The binder covered a mostly helical surface on an archaeal transcriptional regulator of the PadR-like family, where a strip of phenylalanines, leucines and other nonpolar side chains ran between lysines, arginines and glutamates. All the structures and binding outcomes here came from a structure prediction model, and none was measured.

Target sequence: MVELLKCTNKKGKKLGLITIYIFHTLKKKPKSGYEILSEIRQKCGNEWSPSKGTIYPLLKQLEQEQLIRIKNVGPRSKNIFELSPKGRRLLLSMCKEKKELKERFSYFRNLFADILGQEKMDIFNLILEIKETSITKSKKGEVKRILQNCLSKLKKIE

Starting minibinder, 64 residues with two helices: SSSNFSREELEEIINSLFSELSELLKKIKKAKESGSDKVEELKEEYMVVFERAHDALNEYDEFN

The first variant carried p.Ser6Ala, p.Glu9Asp and p.Leu25His, and ranked about level with the starting design. The binder's Leu25 had rested against target Phe108, Leu111 and Ile115, and histidine kept the latter two. Neither Ala6 nor Asp9 held a steady contact. The losses had no evident net cost, and the starting design remained the current lead.

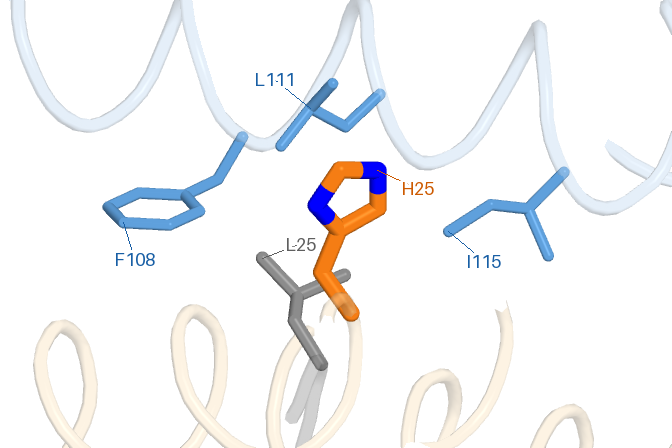
The p.Leu25His site, with the old side chain in gray, the new one in orange, and target Phe108, Leu111 and Ile115 in blue. Here and below, any dashes link polar atoms that lie close in one sampled model; the description keeps to bonds found in a majority of the models.

Pairing p.Ser6Ala with p.Glu8Asp left predicted binding essentially unchanged. This time the binder's Ala6 stayed against target Lys6, which Asp8 grazed much as the glutamate had. Neither substitution was kept.

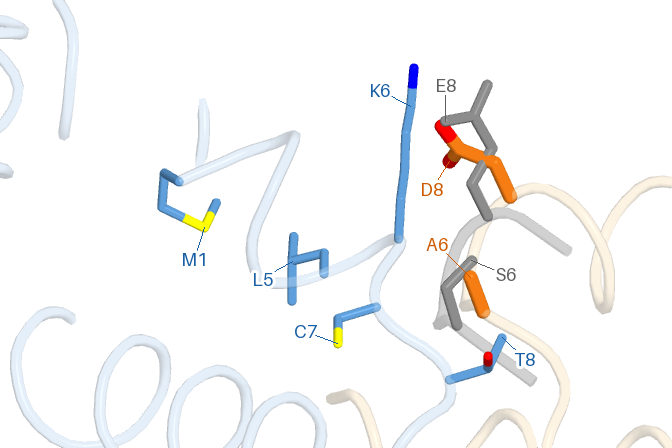
Substitutions p.Ser6Ala and p.Glu8Asp beside target Met1, Leu5, Lys6, Cys7 and Thr8.

With p.Glu59Gly, p.Asp61Glu and p.Asn64Phe, the modelled interaction got stronger. The binder's terminal Asn64 had touched only target Lys98, whereas phenylalanine also reached Met94 and Cys95, whose sulfur-containing side chains suit an aromatic ring. Binder position 61 kept its salt bridge to target Lys102 but lost the one to Lys98, and Gly59 gave up the bridge to target Lys13. The added nonpolar packing may have outweighed those losses, though no substitution was tested alone. This variant became the current lead.

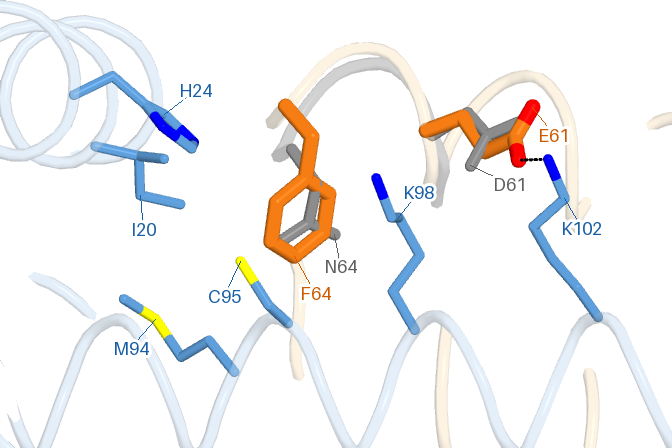
Substitutions p.Asn64Phe and p.Asp61Glu with target Met94, Cys95, Lys98 and Lys102.

Next came p.Arg7Tyr with p.Phe64Ser, which ranked lower than the current lead. The binder's Tyr7 traded a salt bridge with target Glu97 for packing and a backbone hydrogen bond with target Leu5. Meanwhile, Ser64 no longer reached target Met94 or Cys95. Losing that ring was a plausible cause, but this pair could not separate the two effects.

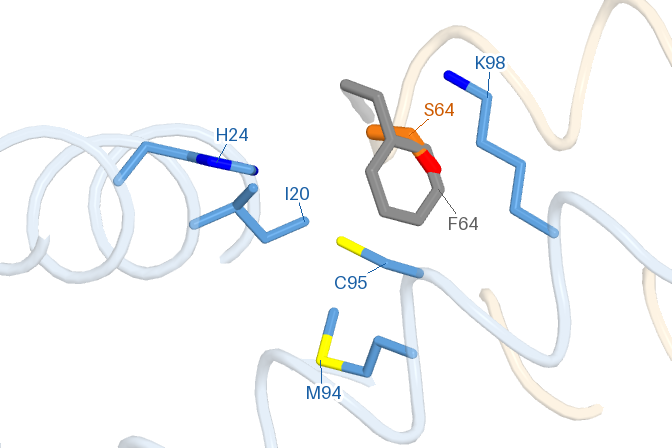
The p.Phe64Ser site facing target Met94, Cys95 and Lys98.

A variant combining p.Ser3Glu, p.Lys43Val and p.Phe64Ser was predicted to bind worse. Binder Ser64 formed a hydrogen bond to target Lys98 but again lost Met94 and Cys95. Binder positions 3 and 43 also lost their hydrogen bonds to target Lys13 and the Ile115 backbone, respectively, so the cost may have been shared.

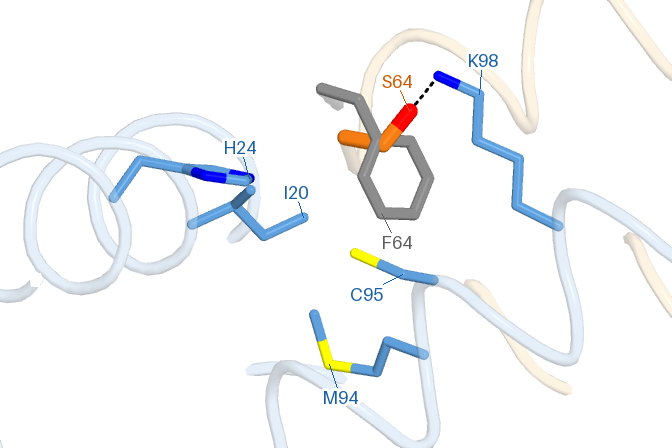
Target Ile20, His24, Met94, Cys95 and Lys98 around p.Phe64Ser.

The predicted effect of p.Phe18Ala plus p.Lys43Phe was strongly negative, and the model could not place the binder reliably. In the current lead, Phe18 had nestled among target Arg104, Phe105 and Phe108, a space that alanine is too small to fill. Phenylalanine at binder position 43 also lacked the amine that had bonded to the backbone of target Ile115. Either could have contributed.

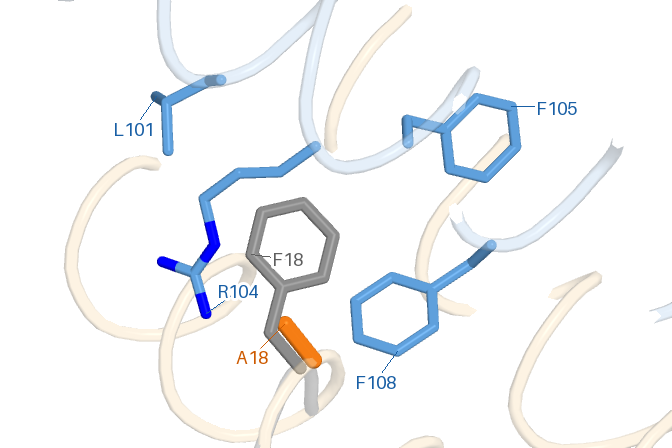
The p.Phe18Ala site among target Leu101, Arg104, Phe105 and Phe108.

Introducing p.Glu61Ser and p.Phe64Ser made the design far less likely to bind, by the model. No dependable complex emerged. The substitutions removed both the carboxylate paired with target Lys102 and the ring lying on target Met94 and Cys95. Earlier Ser64 variants had still docked, which suggested that losing the binder's Glu61 added to the damage.

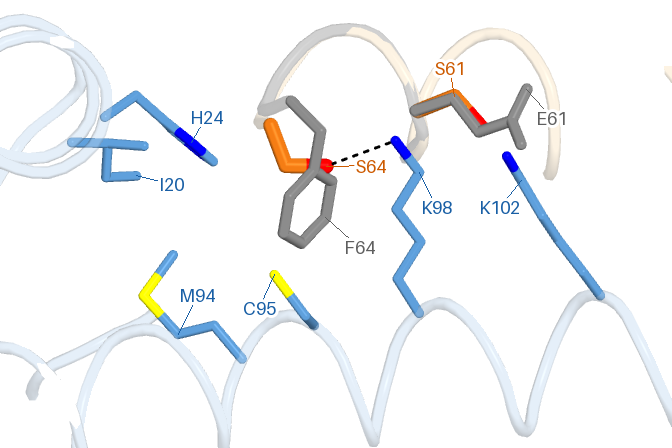
Substitutions p.Phe64Ser and p.Glu61Ser near target Met94, Cys95, Lys98 and Lys102.

The combination of p.Ser2Phe, p.His54Arg and p.Phe64Asn ranked far lower, with no trustworthy binding geometry. Binder Ser2 had only brushed the target, but His54 had sat against target Phe105 and Leu128 while hydrogen bonding to Glu132. A long, charged arginine may have fitted that partly greasy site poorly, although the binder lost its Phe64 ring at the same time.

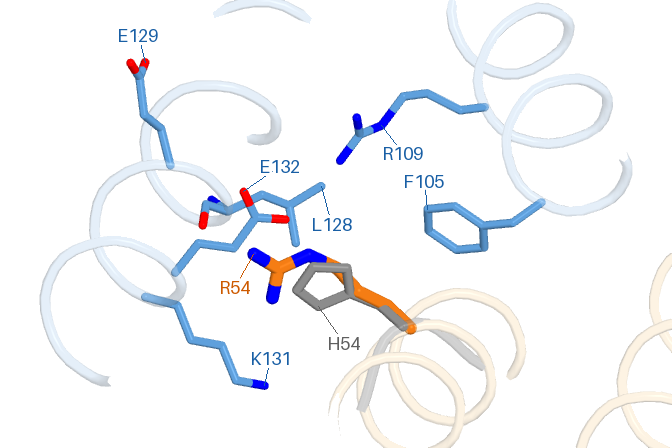
The p.His54Arg site, with the variant overlaid on the earlier design's pose, beside target Phe105, Leu128 and Glu132.

After p.Arg7Ser and p.Ile28Tyr, the modelled interaction got weaker. The binder's Arg7 had leaned on target Met94 and paired with Glu97, while serine merely skimmed target Leu5. Binder position 28 touched target Ile115 with either side chain, so the contacts pointed more toward position 7.

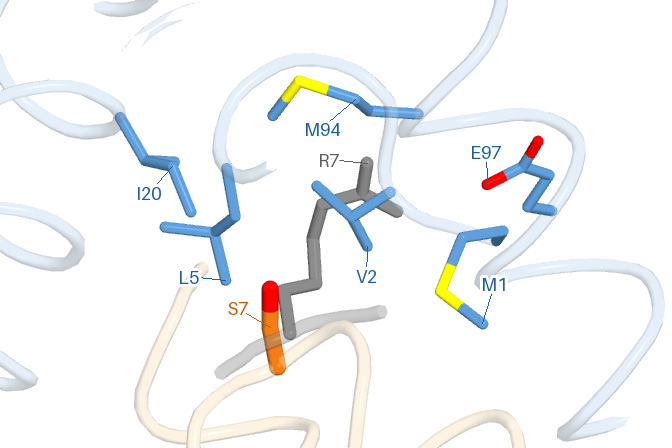
The p.Arg7Ser site with target Leu5, Met94 and Glu97.

The variant with p.Phe5Val and p.Met47Leu was predicted to bind worse. Binder Leu47 retained methionine's partners, target Phe112 and Phe124, and position 5 lost only a glancing touch on target Lys13. Those changes explained little, though elsewhere the binder's Glu62 and Phe63 also let go of that lysine.

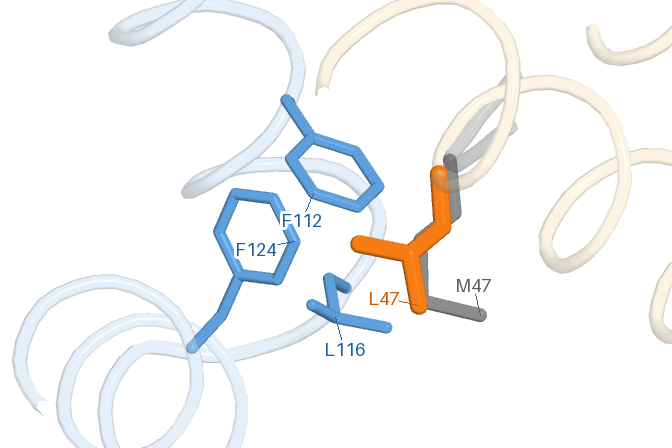
The p.Met47Leu site against target Phe112, Leu116 and Phe124.

Together, p.Ser2Leu and p.Phe18Ile had a negative predicted effect. Binder Ile18 still met target Phe105 and Phe108 but lost Arg104, and Leu2 found target Gln61 and Glu65. The whole binder shifted, taking its Tyr46 and Met47 off target Phe112. A branched aliphatic side chain may have been a poor replacement for the flat ring, although the new Leu2 contacts could also have driven the shift.

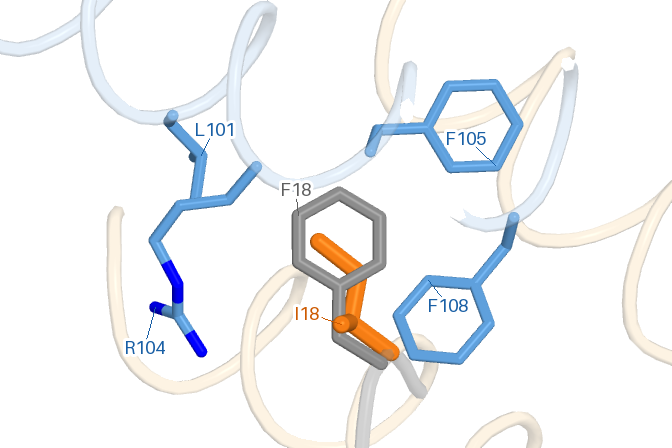
The p.Phe18Ile site, with the old binder superimposed on the new pose, near target Leu101, Arg104, Phe105 and Phe108.

The next variant, p.His54Tyr with p.Gly59Glu, ranked higher. Binder Tyr54 stayed on target Phe105 and Leu128, though without histidine's hydrogen bond to Glu132. Glu59 restored the starting residue and its salt bridge to target Lys13. A larger ring on a nonpolar patch and a recovered charge pair could each have helped, and both went into the current lead.

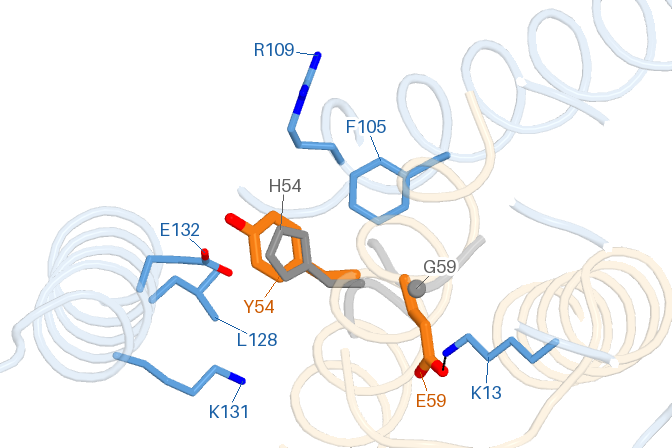
Substitutions p.His54Tyr and p.Gly59Glu with target Lys13, Phe105, Leu128 and Glu132.

By the model, p.Asn4Gln, p.Tyr60Glu and p.Phe63Met made binding much less likely, and the binder's placement became uncertain. Its Asn4 had touched target Lys10, Tyr60 had covered target Lys98 and Leu101, and Phe63 had lain along target Lys13, Gly16, Leu17 and Ile20. Removing two rings while putting a charge beside a leucine probably undermined that packing.

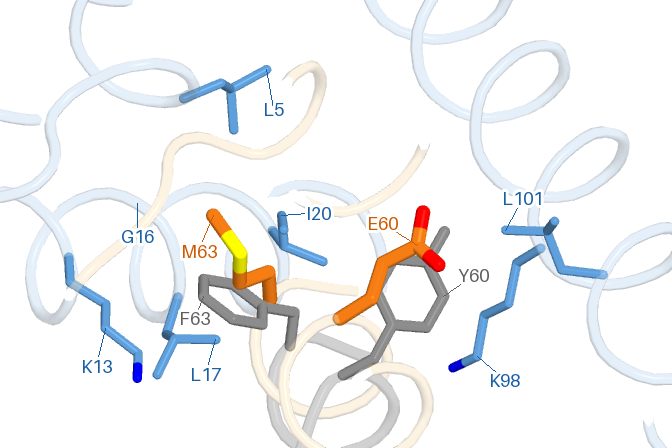
Substitutions p.Phe63Met and p.Tyr60Glu beside target Lys13, Leu17, Ile20, Lys98 and Leu101.

With p.Phe50Glu and p.Ala53Leu, the modelled interaction became far weaker. The binder's Phe50 had been surrounded by target Phe105, Phe108, Arg109, Phe112 and Phe124. Glutamate made a salt bridge to that arginine but otherwise kept only Phe105, apparently a poor exchange in such an aromatic pocket. Binder Leu53 touched target Phe105 as alanine had, though its bulk could have added strain.

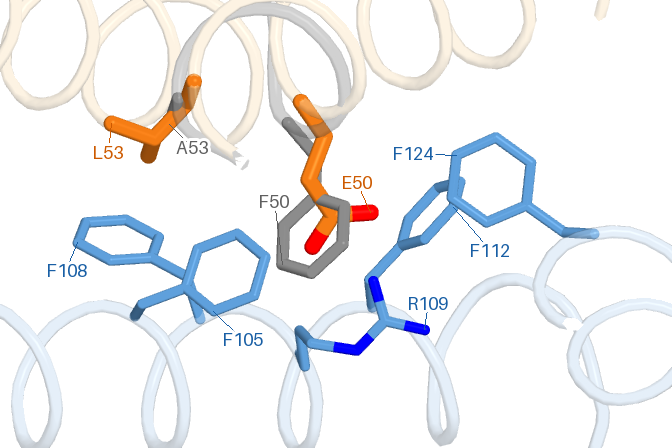
Substitutions p.Phe50Glu and p.Ala53Leu among target Phe105, Phe108, Arg109, Phe112 and Phe124.

A variant pairing p.Arg7Tyr with p.Asp55Ser was predicted to bind better and became the current lead. Binder Tyr7 gave up the salt bridge to target Glu97, settled against Leu5, Ile20 and Met94, and made a backbone hydrogen bond with Leu5. Binder Ser55 exchanged a salt bridge to target Lys131 for a hydrogen bond to Glu132. Tyr7 had earlier ranked lower alongside p.Phe64Ser, so the missing terminal ring looked the likelier problem there, while credit here could not be divided.

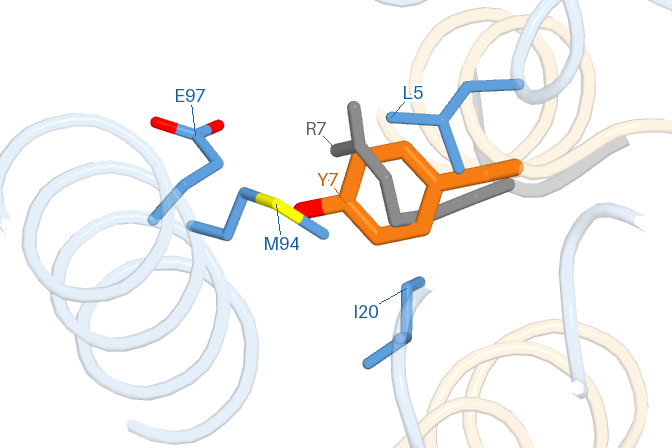
The p.Arg7Tyr site with target Leu5, Ile20, Met94 and Glu97.

Adding p.Asn4Asp and p.Ser22Gly had a neutral predicted effect, and neither was retained. Binder Asp4 lay against target Asn9 and Lys10 just as the similarly shaped asparagine had, while Gly22 loosened a contact with target Phe108.

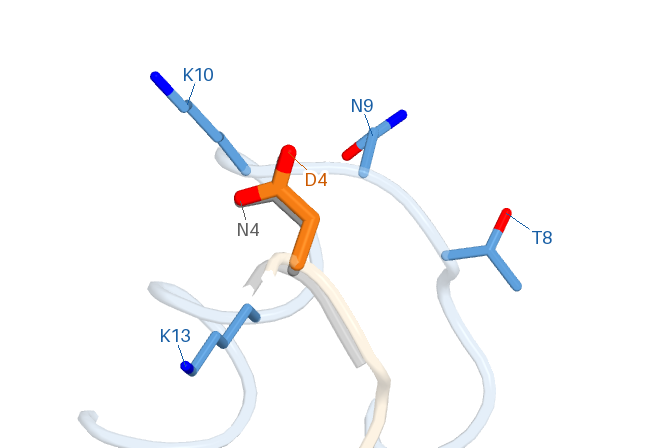
The p.Asn4Asp site near target Thr8, Asn9, Lys10 and Lys13.

The variant carrying p.Lys43Glu and p.Phe64His ranked far below the current lead. Binder His64 lost target Met94 and Cys95 and only grazed Ile20, His24 and Lys98, suggesting that a smaller, polar ring could not stand in for phenylalanine. Binder Glu43 kept target Ile115 and moved from Phe112 to Leu116, and its reversed charge may also have hurt.

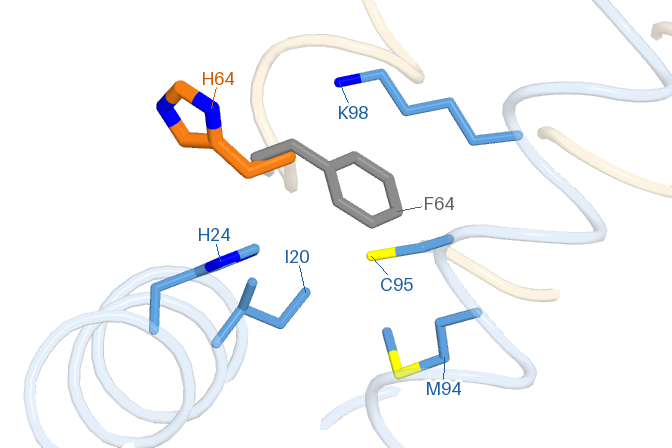
The p.Phe64His site facing target Ile20, His24, Met94, Cys95 and Lys98.

The best design overall was therefore the variant that added p.Arg7Tyr and p.Asp55Ser to the inherited p.His54Tyr, p.Asp61Glu and p.Asn64Phe. It ranked far higher than the start, with a confidently predicted interface.

Final sequence: SSSNFSYEELEEIINSLFSELSELLKKIKKAKESGSDKVEELKEEYMVVFERAYSALNEYEEFF

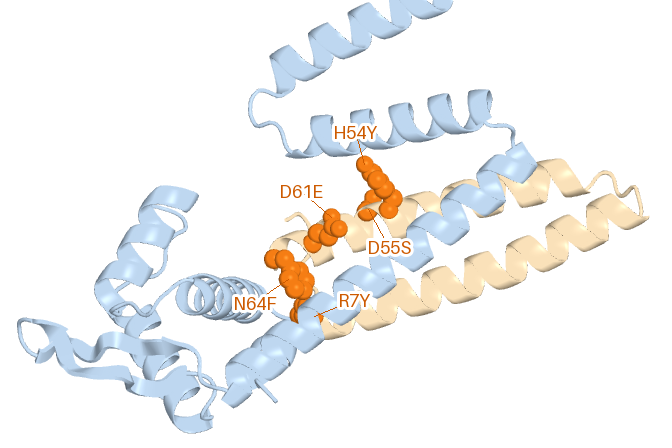
The whole final complex, with the target in pale blue, the binder in pale orange, and side chains that differ from the start as orange spheres.

For this target, the predictions favored large aromatic side chains along the nonpolar strip. The binder's Phe18 and Phe50 occupied the phenylalanine-rich center, with Tyr54 alongside on target Phe105 and Leu128. Binder Tyr7, Tyr60, Phe63 and Phe64 covered the patch around target Ile20, Met94 and Lys98. At the rim, the favored design placed Glu59 and Glu61 opposite target Lys13 and Lys102, set Ser55 by target Glu132, and kept its own Lys43 and Met47 against target Phe112. Binder positions 4, 6, 8, 9, 22 and 25 tolerated the substitutions tried.

Because substitutions always came in groups, these preferences remained inferences. The clearest pattern to avoid was replacing the binder's rings at 18, 50, 60, 63 or 64 with smaller, more polar or aliphatic side chains: every variant that did so was predicted to bind worse, even when it gained a hydrogen bond or salt bridge.